Student: The target is the TfoX domain containing protein from Methylococcaceae, and the binder is a nanobody.
Target sequence: MLSAKSPFKLSVTGEFINYLLDVLEPLGVIRHRRLFGGAGLYYDGKQFAILMDNRLYLVTDDTTRSSFERHGMLPFSYQTKRGRVLLKRYYEVPEDVMADPALLPVWARHAVNVASASAPAGRKRGKFVAGFGVT
Starting nanobody: QVQLVESGGGLVQAGGSLRLSCGASGTILGIYIMGWYRQASGKQRELVASIGVMGRTKYADSVKGRFTISRDNAKNTVYLQMNSLKPEDTAVYYCKAIRFRREGDLDYWGQGTQVTVSS

Predicted complex (target, then binder):
């Protein structure tokens, strides 16, 4: 439990998190954790989403990414002292998907599957060492 | 323009019941997360109950088992059934609607309805 001594400028609200937990309930148990002023969503110990500025970004792979790109979505990025950093695996969810509680869980399931195809929870990172971006 | 209007408040004896309603003009409430909040004199506004787009409910510990939030999308209305009312439930009750959007979130409050529980 954190002290309320300073005002927090949260980039993601509790209401937004609760909204996602409501809509994504069909996926099963989703955990969330604070991340760089936003939040991450986790299924079975693996992160499948970034929440920032009350926007949802889902992890992608080569098979799912084109669906985001066809909607004109861009990768998640943030500003640092050294310039803008892109997290090329994470794409913003299109508005028509965010607005449809029947469709959003489908897109999120794909992201959960992408995250699950990497190292399982509790597995050593060594199994996932091929190539760049190894966790 | 979206407007939320609460109704059903009033004076009731302890142990009694009231049903609050929240209706809207200018939008369809079924696509919103809906919540009831209350503010007692001199206190911070607090969440009482919420209902998600898919029907998931959440309640403050102080009202669990006594209050029920529900929605009727055909009537474009959200309700708070308040049973076994206590003097500490006395407050102005507000309806809130939230919709998250890429172009900017929508966040609407009603004007509030007074609930007074006499001992």
């Amino acid at each position: 439990m954190l002290s309320a001594k300073s005002p927090f400028k949260l980039s993601v609200t509790g209401e937004f998190i609760n909204y996602l937990l409501d809509v994504l309930e069909p996926l099963g148990v989703i955990r969330h954790r604070r991340l760089f002023g936003g939040a991450g969503l986790y299924y079975d110990g693996k992160q499948f989403a970034i929440l920032m500025d009350n926007r949802l970004y889902l992890v992608t792979d080569d098979t799912t990414r084109s669906s985001f790109e066809r909607h004109g979505m861009l990768p998640f990025s943030y500003q640092t002292k050294r310039g803008r950093v892109l997290l090329k695996r994470y794409y913003e969810v299109p508005e028509d998907v965010m607005a449809d509680p029947a469709l959003l869980p489908v897109w999120a399931r794909h992201a959960v599957n992408v995250a699950s195809a990497s190292a399982p929870a509790g597995r050593k990172r060594g199994k996932f060492v091929a190539g760049f971006g190894v966790t | 323009q979206v407007q939320l209007v609460e109704s059903g408040g009033g004076l009731v004896q302890a142990g009694g019941s009231l049903r609050l309603s929240c209706g809207a003009s200018g939008t369809i409430l079924g696509i919103y997360i809906m919540g009831w909040y209350r503010q007692a004199s001199g206190k911070q506004r607090e969440l009482v109950a919420s209902i998600g787009v898919m029907g998931r409910t959440k309640y403050a510990d102080s009202v669990k088992g006594r209050f029920t939030i529900s929605r009727d999308n055909a009537k474009n209305t959200v309700y708070l059934q308040m049973n076994s009312l206590k003097p500490e439930d006395t407050a102005v009750y507000y309806c809130k609607a939230i919709r998250f959007r890429r172009e900017g979130d929508l966040d609407y409050w009603g004007q509030g309805t007074q609930v007074t529980v006499s001992s």
The structures and binding effects here are all computed estimates, which only experiments could confirm.

Student: Trial 1 is M54V, counting straight along the nanobody chain. M54 sits in CDR2, where its backbone hydrogen-bonds to the target's D22 and its side chain rests against D22, V23 and P101. What does the shorter side chain do?

Tutor: The prediction shows no real difference, so the starting design stays the parent. V54 keeps the backbone hydrogen bond and the contact with D22 but loses V23 and P101, probably because valine is smaller. The backbone bond from the binder's R102 to the target's E95 also goes.

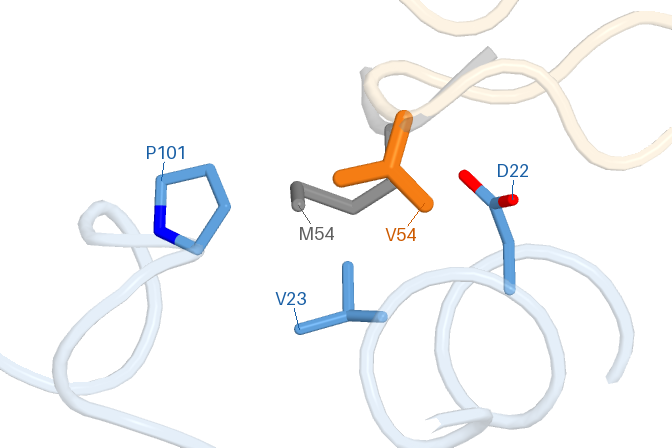
Close-up of M54V beside target residues D22, V23 and P101, with the old side chain gray, the new one orange and the target's residues blue. Each close-up shows one of several predicted models, with close polar atoms joined by dashes; the discussion ignores those that don't recur across predictions.

Student: Trial 2 makes G55E/F100Y. In the parent, G55 in CDR2 only grazes the target's D22, while F100 in CDR3 lies against E15, F16, Y19 and N54. How does the pair fare?

Tutor: It is predicted to weaken binding, and the parent stays. The model cannot settle the variant on the target, so there are no new contacts to read. E55 would put a negative charge near D22, also negative, which may hurt, but the pair doesn't show which change matters.

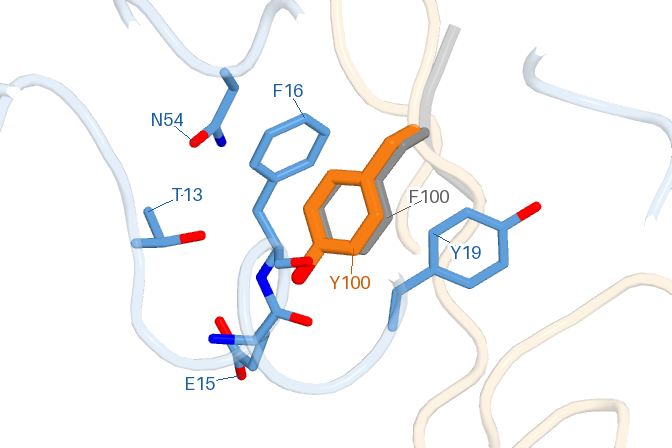
Close-up of F100Y, with target residues T13, E15, F16, Y19 and N54.

Student: Trial 3 changes that glycine alone, G55S. Does a small polar side chain suit the spot beside D22?

Tutor: The change comes out behind in the prediction, and the parent is kept. S55 has no reliable placement either. With a single change, the loss belongs to serine, but G55 touched so little that the contacts don't explain it.

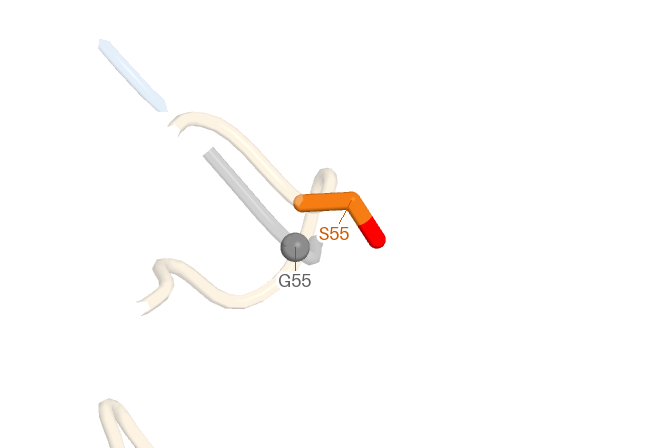
Close-up of G55S, with no target residue close enough to be drawn.

Student: Trial 4 is M54Y/R56N. M54 has the contacts from trial 1, and R56, also in CDR2, lies against the target's L21 and D22 and bonds to D22 through its backbone. What follows?

Tutor: The variant underperforms in silico, so the parent is unchanged. Its pose is too uncertain to show what Y54 or N56 would touch. Asparagine gives up arginine's positive charge near the negative D22, a possible cause, though the bulkier Y54 could matter as much.

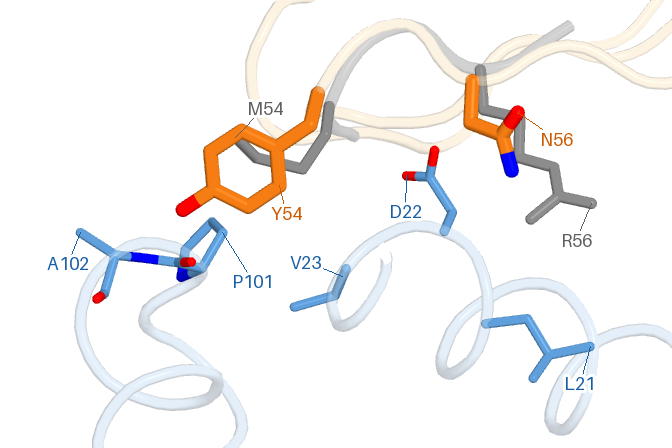
Close-up of M54Y and R56N, with target residues L21, D22, V23, P101 and A102.

Student: Trial 5 combines L29I/M54K/K58N/E103L. L29 in CDR1 has no steady contact, M54 is as before, K58 in CDR2 brushes the target's N18, and E103 in CDR3 sits near E95, a like charge. What does the prediction say?

Tutor: The predicted effect is positive, and all four changes carry into the new parent. K54 keeps the backbone bond to D22 and still rests on D22 and V23, N58 still brushes N18, and L103 lightly touches E95. Elsewhere, R99's side chain now hydrogen-bonds to the backbone of the target's A99, and R101 forms a salt bridge with E95, while I98 loses E15. Removing a negative charge beside E95 may help, but the four changes can't be separated.

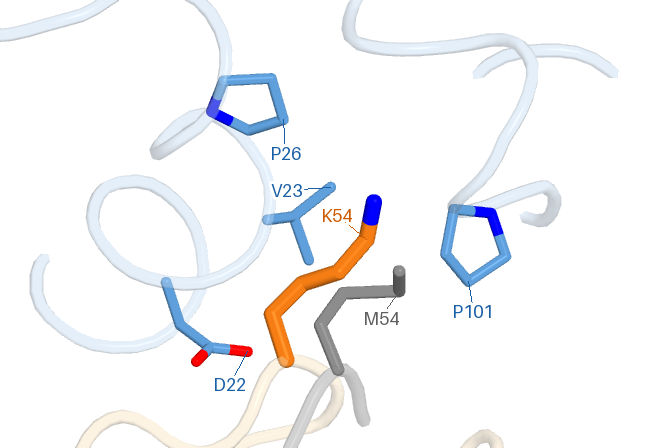
Close-up of M54K, with target residues D22, V23, P26 and P101.

Student: Trial 6 tries G55R/K96G/F100Y. G55 now bonds to D22 through its backbone, K96 in CDR3 forms a salt bridge with the target's E15, and F100 lies against E15, F16 and Y19. Where does that lead?

Tutor: It is predicted to destabilize the complex by a large margin, and the parent holds. No trustworthy pose emerges. Glycine has no charge with which to replace K96's salt bridge, a likely part of the loss, but the other two changes may contribute.

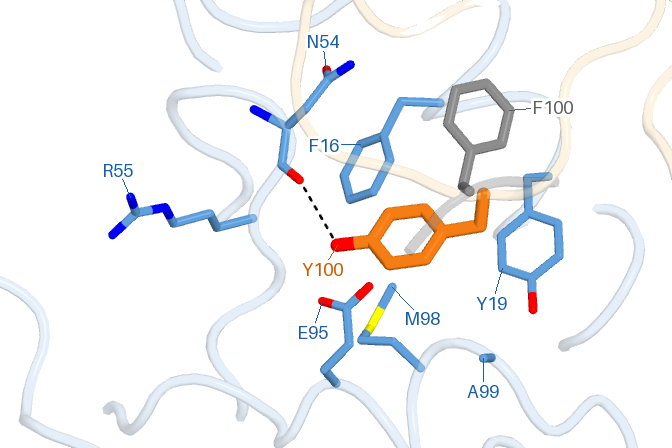
Close-up of F100Y, with target residues F16, Y19, N54, R55, E95, M98 and A99.

Student: Trial 7 is K54L/F100Q/L103P/D105R. K54 touches D22 and V23, F100 is as before, L103 lightly meets E95, and D105 in CDR3 just reaches the target's N54. Can the interface absorb all that?

Tutor: The variant falls far behind in the prediction, leaving the parent in place. Its binding position is unresolved. Q100 replaces an aromatic ring with a polar chain where the parent meets F16 and Y19, which probably costs something, though the blame could lie with any of the four.

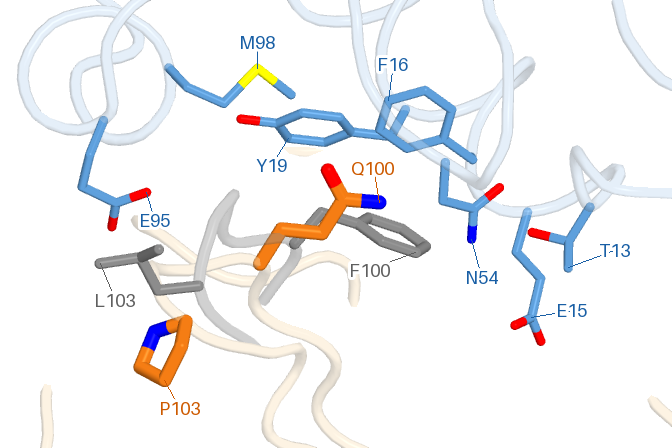
Close-up of F100Q and L103P laid onto the earlier design's pose, with target residues T13, E15, F16, Y19, N54, E95 and M98.

Student: Trial 8 makes F100Y/R101K. F100 keeps its contacts with E15, F16 and Y19, and R101 has its salt bridge with E95. Both swaps look conservative, so what happens?

Tutor: Predicted binding weakens greatly, and the parent remains. The new side chains can't be placed with confidence. K101 keeps the positive charge, so charge alone doesn't explain the drop. Tyrosine's added polar group may suit F100's place poorly, but the pair leaves that open.

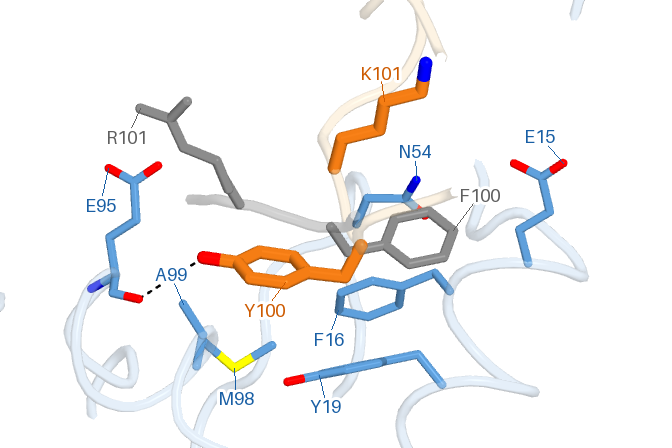
Close-up of F100Y and R101K, with target residues E15, F16, Y19, N54, E95, M98 and A99.

Student: Trial 9 is V53I/G55N, both in CDR2. Each parent residue bonds to D22 through its backbone, and V53 also rests on the target's P101. What changes?

Tutor: The pair comes out ahead in the prediction, so I53 and N55 join the parent. Both backbone bonds to D22 survive, but I53 loses P101. The binder's Y32 now meets Y19 and A99 and hydrogen-bonds to A99's backbone, while K54 loses V23, R99 its bond to A99, and R101 its salt bridge. With gains and losses mixed, the contacts don't clearly explain the result.

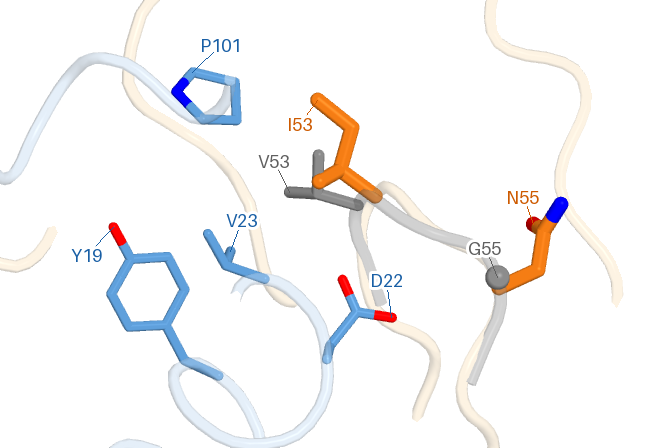
Close-up of V53I and G55N, with target residues Y19, D22, V23 and P101.

Student: Trial 10 makes S50M/G52Y/F100I/G104T. S50 and G52 in CDR2 lightly touch the target's N18 and D22, F100 is as before, and G104 in CDR3 grazes F8. How does this set do?

Tutor: It underperforms in silico by a wide margin, and the parent stands. The model finds no dependable binding pose. All three small residues become larger, which may crowd the surface, while I100 loses the aromatic ring; the trial can't rank these causes.

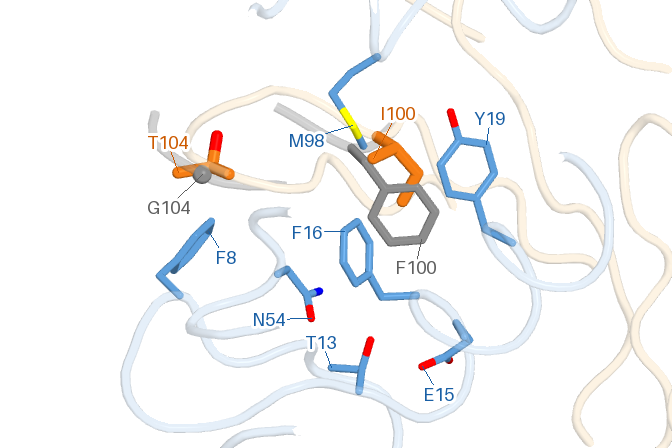
Close-up of F100I and G104T laid onto the earlier design's pose, with target residues F8, T13, E15, F16, Y19, N54 and M98.

Student: Trial 11 is I28T/I33M/I53V. I28 in CDR1 has no steady contact, I33 in CDR1 rests on Y19, and I53 bonds to D22 through its backbone. What does the trio do?

Tutor: It is predicted to strengthen binding, and all three changes enter the parent. M33 touches E15 as well as Y19, perhaps because methionine is longer, and V53 regains P101. T28 still touches nothing steadily. K54 now reaches V23 and P26 and R101 recovers its salt bridge with E95, while Y32 loses its contacts with Y19 and A99. No single change can take the credit.

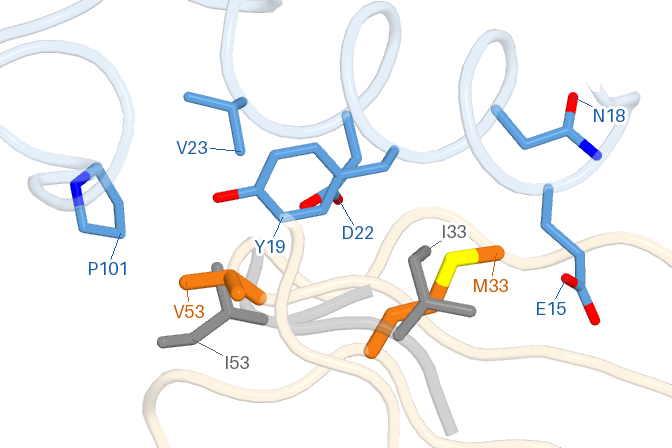
Close-up of I33M and I53V, with target residues E15, N18, Y19, D22, V23 and P101.

Student: Trial 12 tries G52F/V53L/F100Y/R101T. G52 lightly touches D22, V53 bonds to D22 and rests on P101, F100 is as before, and R101 pairs with E95. What is the outcome?

Tutor: The predicted effect is strongly negative, so the parent is retained. The variant's pose is not reliable. Threonine has no charge to pair with E95, a plausible cost, but three other changes came with it.

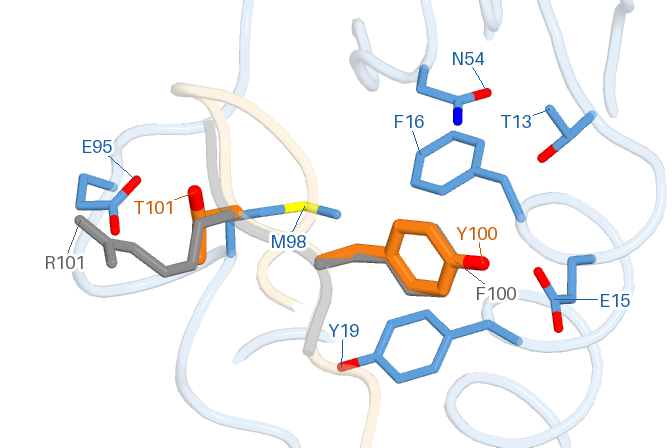
Close-up of F100Y and R101T, with target residues T13, E15, F16, Y19, N54, E95 and M98.

Student: Trial 13 is R56F/R99L/F100I. R56 touches L21 and D22, R99's side chain hydrogen-bonds to A99's backbone, and F100 holds its usual place. Do the greasier side chains serve?

Tutor: They are predicted to destabilize the complex severely, and the parent stays. No contacts can be read with confidence. Leucine can't make R99's side-chain hydrogen bond, which may be part of the problem, but the three changes remain entangled.

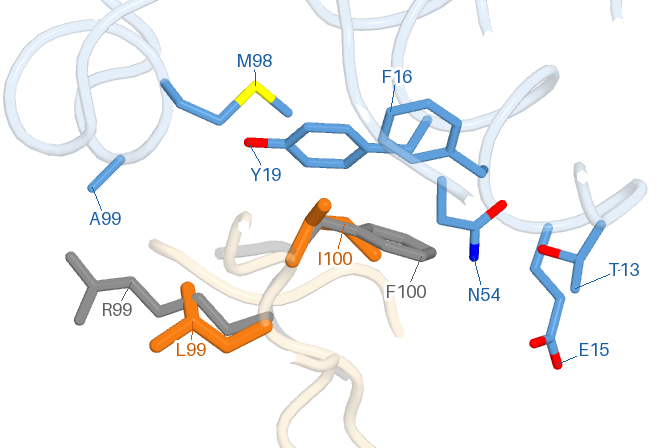
Close-up of F100I and R99L laid onto the earlier design's pose, with target residues T13, E15, F16, Y19, N54, M98 and A99.

Student: Trial 14 is D107E alone, in CDR3. D107 has no steady contact with the target. Does one extra carbon matter there?

Tutor: The change outperforms the parent in silico, and E107 is carried forward. It too touches nothing steadily, and the charge is the same, so the contacts offer no explanation.

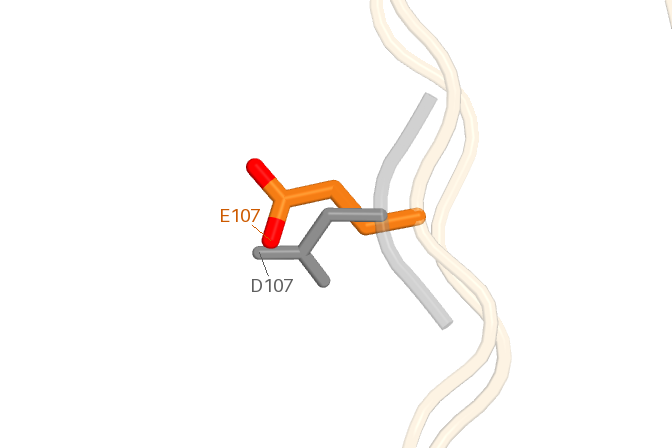
Close-up of D107E, with no target residue close enough to be drawn.

Student: Trial 15 is G52N alone. G52 lightly touches the target's D22. Is there room for a side chain?

Tutor: The variant lands far behind in the prediction, and the parent is unchanged. N52 has no confident placement. Since nothing else changed, the loss belongs to this swap; the added size is a likely reason.

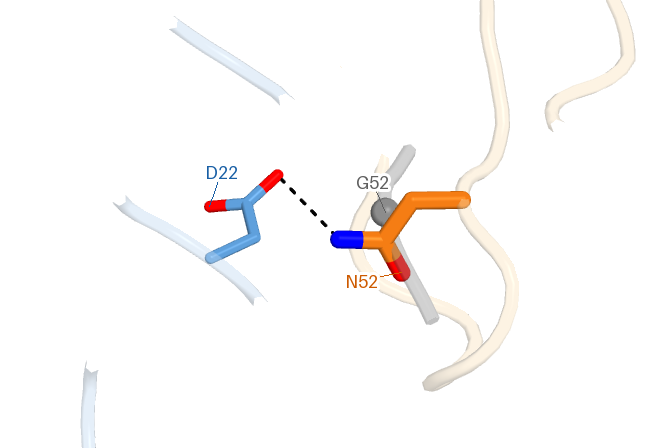
Close-up of G52N, with target residue D22.

Student: Trial 16 makes M33P/V53I/N58D. M33 touches E15 and Y19, V53 bonds to D22 and rests on P101, and N58 rests on N18. How does it turn out?

Tutor: Predicted binding is much weaker, so the parent stays. P33 keeps Y19 but loses E15, perhaps because it is shorter than methionine. I53 keeps its bond to D22 and touches D22 and Y19, while D58 loses N18. R56 gains N18 and a salt bridge with D22, and R102 a backbone bond to R55, but K54 loses its backbone bond to D22 and its contacts with V23 and P26. The new contacts evidently don't make up for the losses.

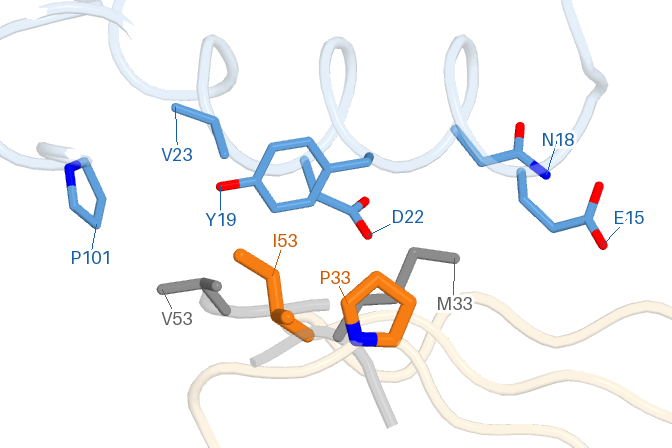
Close-up of M33P and V53I, with target residues E15, N18, Y19, D22, V23 and P101.

Student: Which design ends up best overall?

Tutor: The one from trial 14, predicted to be far better than the start. It carries I28T, L29I, I33M, M54K, G55N, K58N, E103L and D107E; position 53 is back to its original valine.
Best design: QVQLVESGGGLVQAGGSLRLSCGASGTTIGIYMMGWYRQASGKQRELVASIGVKNRTNYADSVKGRFTISRDNAKNTVYLQMNSLKPEDTAVYYCKAIRFRRLGDLEYWGQGTQVTVSS

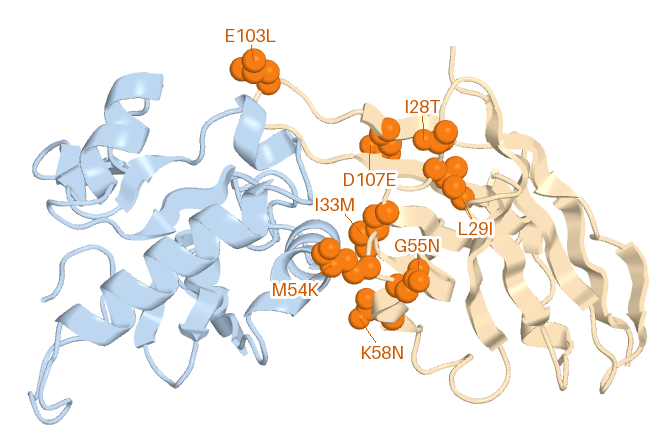
The whole final complex, with the target pale blue, the binder pale orange and the side chains that differ from the start shown as orange spheres.

Student: So what does this target want from a binder?

Tutor: The predictions favor positive side chains facing its acidic patches: K96 toward E15, K54 and R56 near D22, and R101 and R102 toward E95 and E92. R102 was never varied, and the others changed only in combinations, so their separate worth is unproven. At 100, they favor phenylalanine against E15, F16 and Y19; every set that replaced it with tyrosine, glutamine or isoleucine did worse, though never in isolation. At 33, a long, greasy methionine looks suitable and proline doesn't, again from combined changes.

CDR2 calls for care. Keep glycine at 52, where asparagine alone was costly and larger aromatics appeared only in losing sets. At 55, serine alone did worse, yet asparagine sat in a winning pair, so polarity is no guide there. At 53, valine touches P101 and isoleucine gives mixed results. Near E95, the predictions lean toward an uncharged leucine at 103 rather than glutamate, though that swap was never tested alone. And D107E is a reminder that a predicted gain can come without any visible contact.